# Substitutions in a nanobody against a ribosomal RNA methyltransferase

The starting design was a 119-residue nanobody modelled against a surface of helices, strands and loops on ribosomal RNA large subunit methyltransferase H from *Veillonella*. All structures and binding effects described here were computed, not measured.

Target sequence: MKFSIYCIGKLKEPYLREGVAEFVKRLQPYGGVTITELPESKLGDKPSPSDKQKALYDEGQRLLKYCNPQAFVVLLDVYGKQMSSEELAKRISELEVQGHSEMIFFIGGAFGVSEELRQRAQWKLSISPMTFTHQMVRLVLVEQLYRACKINRNEPYHW

Starting nanobody, numbered sequentially like the target: QVQLQESGGGLVQAGGSLRLSCAASGITGSVLFLAWYRQTPGKQRERIAIILLTGVTFYVDSVKGRFTISRDDAKNTMYLQMNSLIPEDTAVYYCNLVAVGGFILEEFWGRGTQVTVSS

Structure prediction before any mutation:
């Protein structure tokens, strides 16, 4: 399974950048992961509701252009379903048996995601709690994907 | 419930060394990272060292080369080796743990241990 992560903005903390990079390296033997960082929309200090909606739509359209139509799409959403590491591993294995070769994960920015992107997502996966930034979500996601690969191969992973 | 207990603080002369320990108990998920913070009176708590579950470490410039974070997974214990101490290192030192369980992040703090570096 090849993993692709699409997210908004850059990692600001060096430890987050180094942590994410290490898991990206560790995922290479399992099909690899690519991370595409889209720039945040340039809005003024006090954007109107219609300015936010247009920025959101434009971001969604850019992301959908890069979506392989055959990829299985997951949205990381506060209202999504929570899943254990074992269940994530099982679901990935089932998708492989069903003939999927790519999973795409979307991490939205501060004002969310477009409705078109929500409709394209086949899973909505929750990461909580609210005390952590969307940048931490990126680190958690790559760690959990690596853990799922270890589980599916019965390989030791002691953390 | 996760509990963190720091030890190893105290009074030391400038140029000296201390080793802080943070014993963790009650962990019910994967530890994503462990960190040391410090706080001086009237200032915000500062993260000074981090160790990720991968073993990757990061330090702020003010302690880089003098402090070493490490962990012993068999004992669920994190350490901070502090060498070449200066009076500016005087602070309360806190251990911090971030755990992941089924995509749920939780953050835990110790009560702190005082380090005092005399001139």
């Amino acid at each position: 399974m090849k993993f692709s992560i699409y997210c908004i903005g850059k990692l600001k903390e060096p430890y987050l950048r180094e942590g994410v990079a290490e898991f990206v390296k560790r995922l290479q033997p399992y099909g690899g992961v690519t991370i595409t960082e889209l720039p945040e929309s340039k809005l003024g200090d006090k954007p109107s509701p219609s300015d936010k909606q247009k920025a959101l739509y434009d971001e969604g359209q850019r992301l959908l252009k890069y979506c392989n139509p055959q990829a299985f799409v997951v949205l990381l959403d506060v209202y999504g379903k929570q899943m254990s590491s074992e269940e994530l591993a099982k679901r990935i294995s089932e998708l492989e048996v069903q003939g999927h070769s790519e999973m795409i994960f979307f991490i939205g920015g501060a004002f969310g995601v477009s409705e078109e992107l929500r409709q394209r997502a086949q899973w909505k996966l929750s990461i909580s709690p609210m005390t952590f930034t969307h940048q931490m979500v990126r680190l958690v996601l790559v760690e959990q994907l690596y853990r799922a690969c270890k589980i599916n191969r019965n390989e030791p992973y002691h953390w | 419930q996760v509990q963190l207990q720091e030890s190893g603080g105290g009074l030391v002369q400038a140029g000296g060394s201390l080793r802080l320990s943070c014993a963790a108990s009650g962990i019910t998920g994967s530890v994503l990272f462990l960190a040391w913070y410090r706080q001086t009176p009237g200032k915000q708590r500062e993260r000074i060292a981090i160790i990720l579950l991968t073993g990757v470490t990061f330090y702020v410039d003010s302690v880089k080369g003098r402090f070493t974070i490490s962990r012993d997974d068999a004992k669920n214990t994190m350490y901070l080796q502090m060498n070449s101490l200066i009076p500016e290192d005087t602070a309360v030192y806190y251990c911090n743990l971030v755990a992941v369980g089924g995509f749920i992040l939780e953050e835990f703090w110790g009560r702190g241990t005082q380090v005092t570096v005399s001139s």

In the nanobody's first binding loop, CDR1, Ser30 hydrogen-bonded to target Arg147, while Leu32 and Phe33 lay against the helix bearing target Met136 and Leu139. CDR2 followed the target helix from Pro14 to Arg26. CDR3 placed Phe103 in a largely hydrophobic pocket that included target Leu88, Leu125, Ile127 and Leu141. Each trial was compared with the parent sequence, meaning the best design up to that point.

## Trial 1: Val31Ile + Leu53Val + Val56Ile

Val31Ile + Leu53Val + Val56Ile was computed to be favorable. Ile31 and Ile56 kept their predecessors' contacts with target Trp159 and Glu22, respectively. The shorter Val53 stayed on target Trp159 but exchanged Glu143 and Tyr157 for Phe23, and binder Leu105 gained a backbone hydrogen bond to target Ser128. All three substitutions were carried forward, though none could be credited individually.

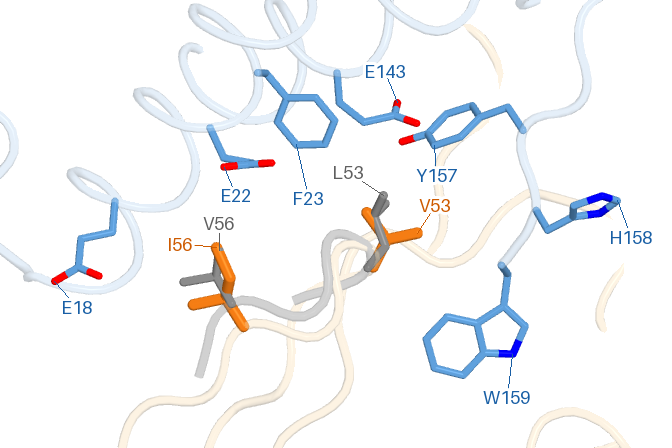
Leu53Val and Val56Ile, with old side chains gray and new ones orange, near target Glu22, Phe23 and Trp159 in blue. Here and below, any dashes link polar atoms that lie close in one sampled model; the description keeps to bonds found in a majority of the models.

## Trial 2: Leu34Pro

Predicted affinity was lower with Leu34Pro. Leu34 had rested on target Trp159, whereas proline made no stable contact. Binder Phe33 picked up target Leu139 and Val140 as binder Leu32 and Val100 lost them, suggesting that proline's backbone constraint rearranged the nearby packing.

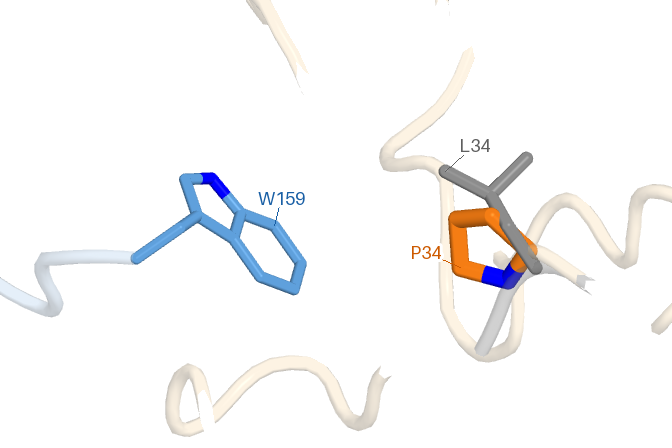
Leu34Pro beside target Trp159.

## Trial 3: Thr54Asp

Thr54Asp was predicted to be strongly deleterious. Threonine had fitted against target Glu22, Phe23 and Arg26, but the variant could not be placed reliably. Repulsion from target Glu22 and loss of threonine's methyl group were possible causes.

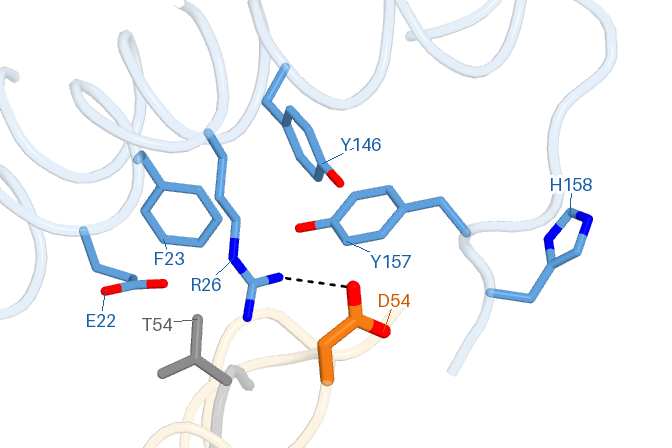
Thr54Asp with target Glu22, Phe23 and Arg26.

## Trial 4: Gly101Glu

The predicted effect of Gly101Glu was positive. Glycine had only grazed the target from Met83 to Ser85, while glutamate lay against Ser84 and hydrogen-bonded to the Ser85 backbone. This polar attachment apparently outweighed the lost contact between binder Val100 and target Val140. Glu101 joined the parent sequence.

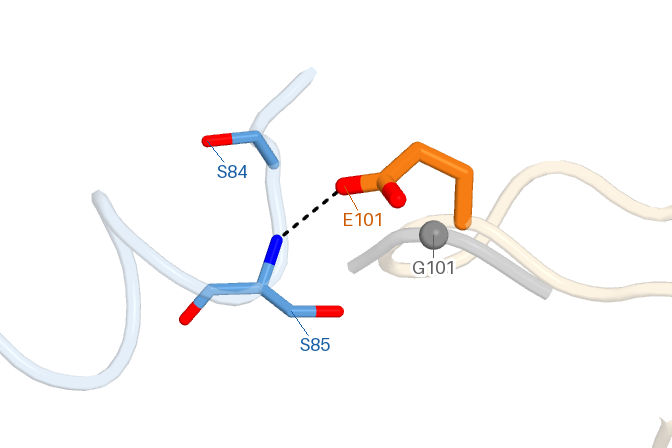
Gly101Glu beside target Ser84 and Ser85.

## Trial 5: Phe58His + Ala99Thr

With Phe58His + Ala99Thr, predicted affinity was higher. His58 kept a ring against target Pro14 and Tyr15 but gave up Glu18, which binder Ile56 now contacted. Neither residue at position 99 engaged the target consistently. The contacts did not clearly explain the gain, and both substitutions were retained.

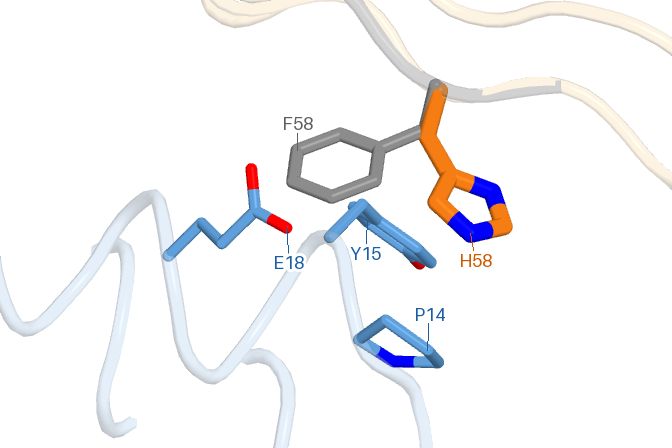
Phe58His near target Pro14, Tyr15 and Glu18.

## Trial 6: Ser30Gly + Phe103His + Leu105Ile

Ser30Gly + Phe103His + Leu105Ile was computed to be highly unfavorable. Gly30 lost the hydrogen bond to target Arg147, and Ile105 lost the backbone bond to target Ser128. His103 traded the hydrophobic pocket for hydrogen bonds to target Gln82 and Met83. Vacating the pocket was probably costly, but the three effects could not be separated.

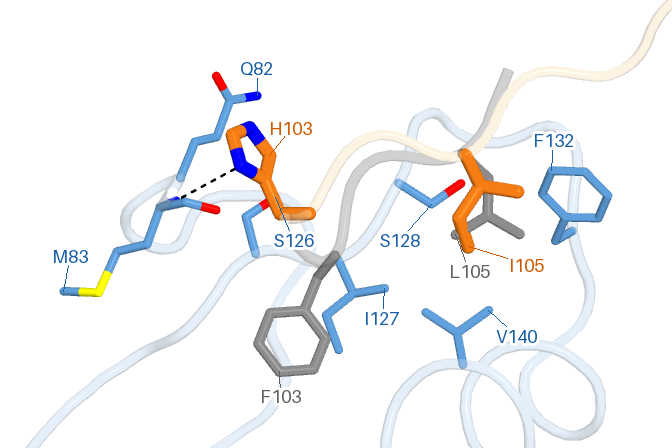
Phe103His and Leu105Ile with target Gln82, Met83, Ser128 and Phe132.

## Trial 7: Leu52Arg

Leu52Arg had a strongly negative predicted effect. Leucine had leaned on target Tyr15, and a long, charged side chain may have fitted poorly there. No dependable model of the complex emerged to support that explanation.

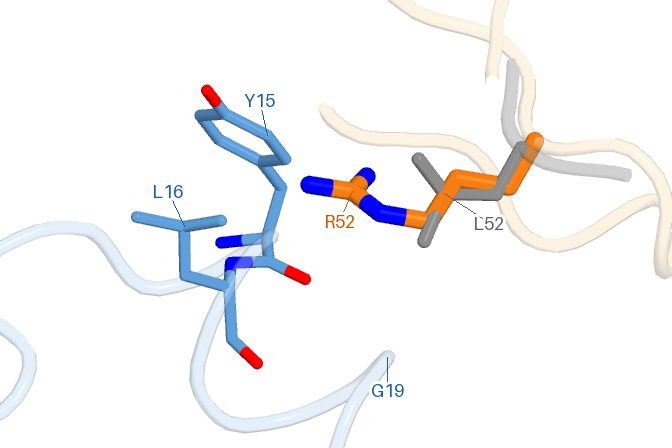
Leu52Arg, superimposed on the parent's pose, near target Tyr15, Leu16 and Gly19.

## Trial 8: Phe103Gln

Phe103Gln was predicted to be deleterious. Glutamine retained target Leu125, Ile127 and the backbone pairing with Ser128, and it hydrogen-bonded to Gln144. It lost target Leu76, Leu88 and Leu141, however, while binder Glu101 and Gly102 lost their bonds to target Ser85. A new polar contact seemed insufficient to replace the ring's packing.

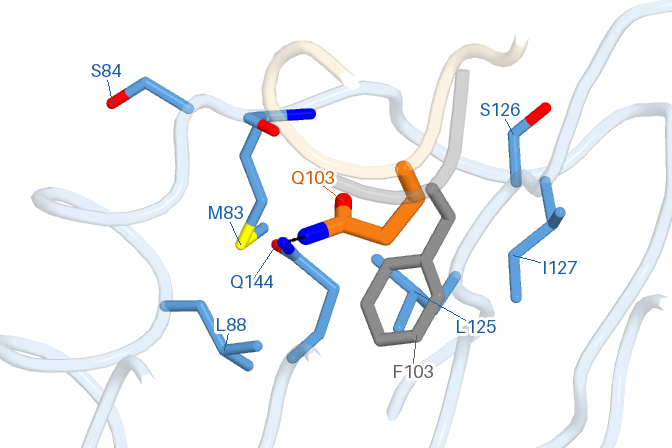
Phe103Gln among target Leu88, Leu125, Ile127 and Gln144.

## Trial 9: Ser30Ile + Ile56Pro

Predicted affinity was much lower for Ser30Ile + Ile56Pro. Ile30 replaced the hydrogen bond to target Arg147 with packing against Arg147, Tyr157 and Trp159, and binder Asp73 lost its hold on that tryptophan. Pro56 lost target Glu22 and only brushed Glu18. Either substitution could have been responsible.

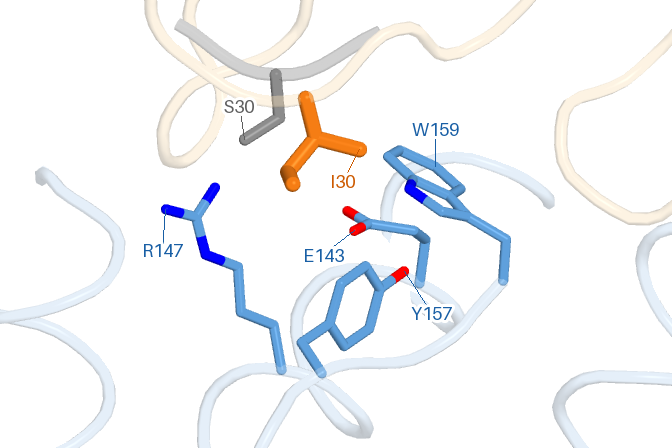
Ser30Ile near target Arg147, Tyr157 and Trp159.

## Trial 10: Ile31Leu + Leu32Asn + Thr57Asn

The predicted effect of Ile31Leu + Leu32Asn + Thr57Asn was sharply negative. Position 31 lost target Trp159, position 32 lost target Leu139 and Glu143, and position 57 lost a marginal contact with target Glu18. The nanobody shifted, also loosening its Val53 and Thr54. Putting polar asparagine at a nonpolar contact may have contributed.

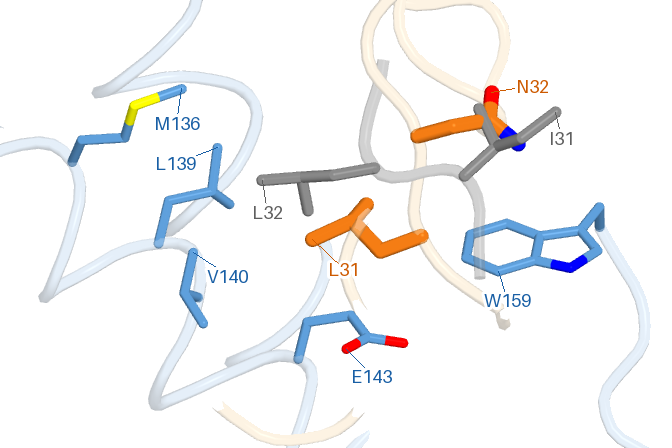
Ile31Leu and Leu32Asn with target Leu139, Glu143 and Trp159.

## Trial 11: Gly102Ser + Phe103Val

Gly102Ser + Phe103Val was computed to be very unfavorable. Ser102 lacked glycine's backbone hydrogen bonds to target Ser85 and Gln144, perhaps because serine permits fewer backbone conformations. Val103 contacted target Met83 and Ile127 but left most of the pocket. The pair alone could not show which loss mattered more.

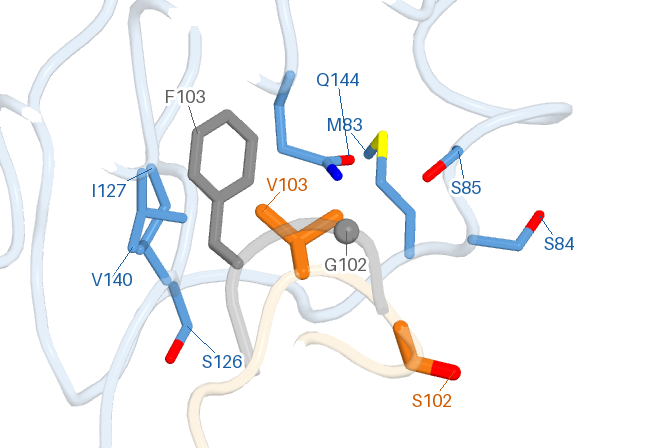
Gly102Ser and Phe103Val near target Met83, Ser85, Ile127 and Gln144.

## Trial 12: Leu32Phe

Leu32Phe was predicted to be neutral. The ring preserved contacts with target Leu139 and Glu143 and added Val140. The site appeared to accept a larger hydrophobic group without rewarding it, and the parent sequence kept leucine.

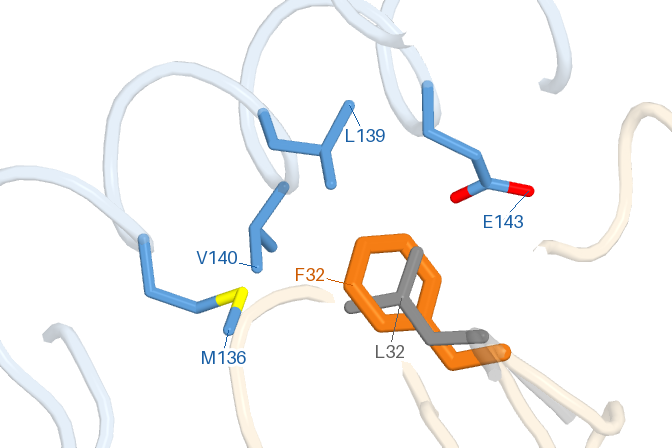
Leu32Phe beside target Leu139, Val140 and Glu143.

## Trial 13: Ile31Thr + Phe33Pro

For Ile31Thr + Phe33Pro, predicted affinity was far lower. Ile31 had contacted target Trp159, and Phe33 target Met136, but the variant's position was uncertain. Reduced hydrophobic surface or distortion of CDR1 by proline could have accounted for this.

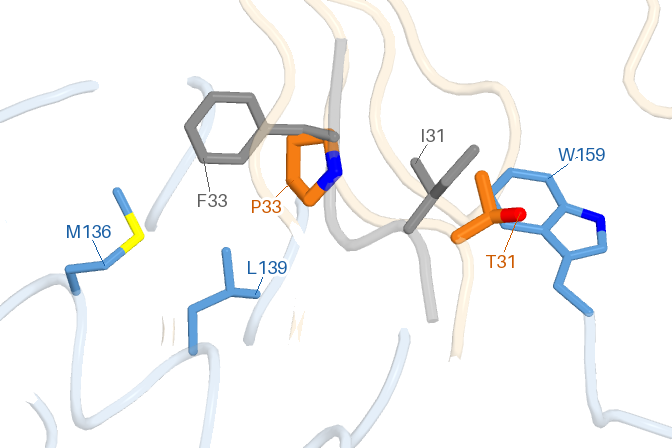
Ile31Thr and Phe33Pro, overlaid on the parent's pose, with target Met136, Leu139 and Trp159.

## Trial 14: Phe103Val

On its own, Phe103Val was predicted to be strongly deleterious. Valine reached only target Leu125 and Ile127, and the backbone pairing with Ser128 disappeared, as did the bond from binder Glu101 to target Ser85. Valine, probably too short for the pocket, thus sufficed for a large penalty without Gly102Ser.

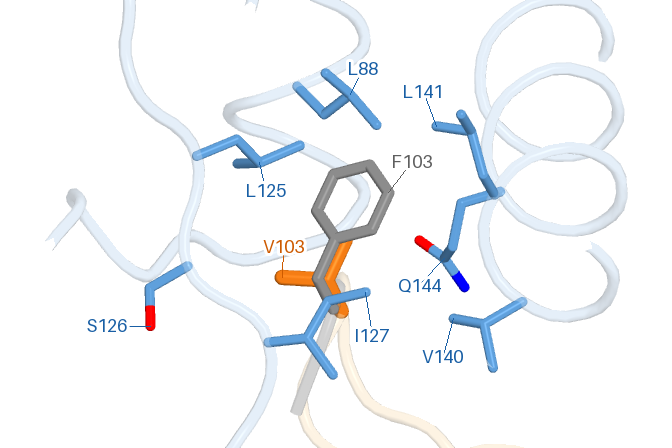
Phe103Val among target Leu88, Leu125, Ile127 and Leu141.

## Trial 15: Phe103Tyr

Phe103Tyr had a large negative predicted effect. Tyrosine kept target Leu125, Ile127 and the Ser128 pairing but lost Leu76, Leu88, Leu141 and Gln144. Binder Glu101 again lost its bond to target Ser85. An aromatic ring was evidently not enough, perhaps because the pocket could not accommodate the added hydroxyl.

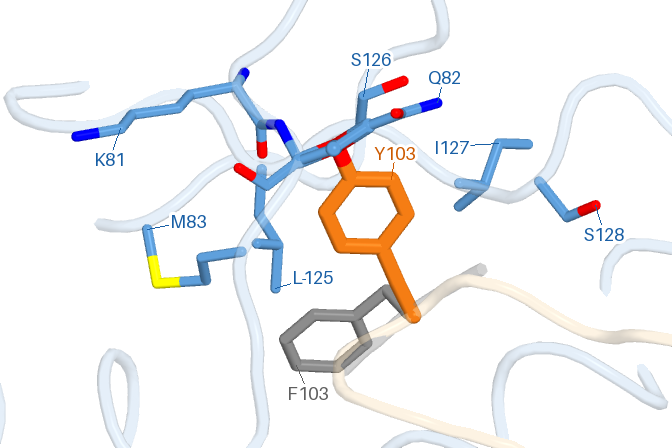
Phe103Tyr near target Leu125, Ile127 and Ser128.

## Trial 16: Phe103Gly + Ile104Ser

Phe103Gly + Ile104Ser was computed to be highly unfavorable. Gly103 offered only a backbone hydrogen bond to target Gln144, and Ser104 scarcely reached target Gln82, where isoleucine had packed. The result fitted a need to fill the pocket, although Ile104Ser may have shared in the cost.

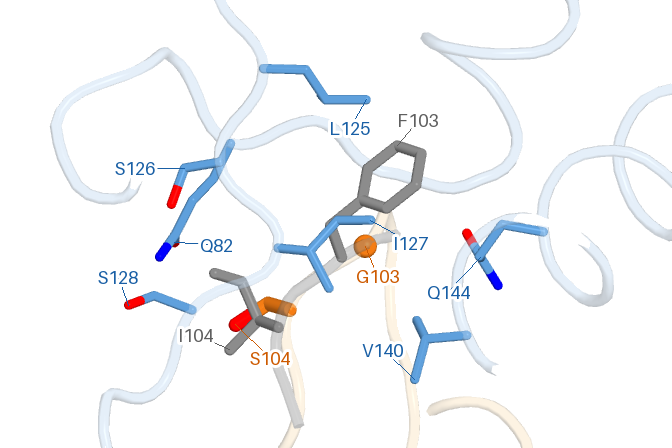
Phe103Gly and Ile104Ser with target Gln82, Ile127 and Gln144.

## The resulting design

The best design came from trial 5 and carried Val31Ile + Leu53Val + Val56Ile + Phe58His + Ala99Thr + Gly101Glu. It was computed to be far more favorable than the start, with moderate confidence in the modelled interface.

Final sequence: QVQLQESGGGLVQAGGSLRLSCAASGITGSILFLAWYRQTPGKQRERIAIILVTGITHYVDSVKGRFTISRDDAKNTMYLQMNSLIPEDTAVYYCNLVTVEGFILEEFWGRGTQVTVSS

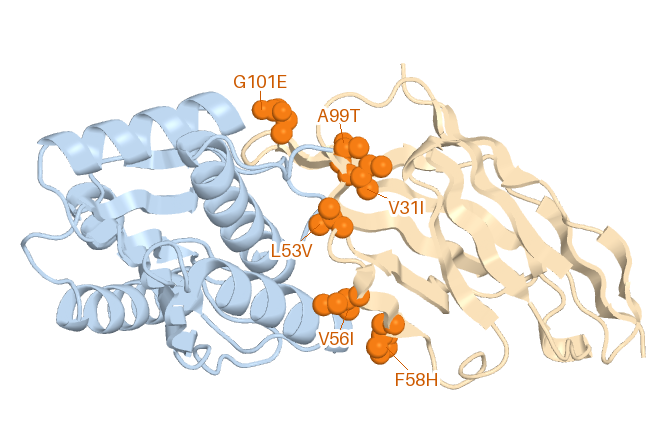
The final complex, with the target pale blue, the nanobody pale orange and the substituted side chains as orange spheres.

## What the target wants from a binder

The predictions most clearly favored phenylalanine at binder position 103, filling the target's leucine-rich pocket while its backbone paired with target Ser128. Around it, they favored Glu101 and Gly102 bonding to target Ser85, and Leu105 against target Phe132 and Val140.

In CDR1, the favored pattern was a small hydrogen-bonding residue at 30 and hydrophobic residues at 31 to 34, with either leucine or phenylalanine at 32. In CDR2, it was aliphatic residues at 52, 53 and 56, threonine at 54 and histidine at 58. Framework Arg47 formed a salt bridge with target Glu13, and framework Arg71 and Asp73 held target Trp159. Several of these features were never tested singly.

The predictions argued against smaller or more polar residues at 103, even tyrosine, and against arginine at 52 or aspartate at 54. Every variant that introduced proline also fared worse, although only Leu34Pro isolated its effect.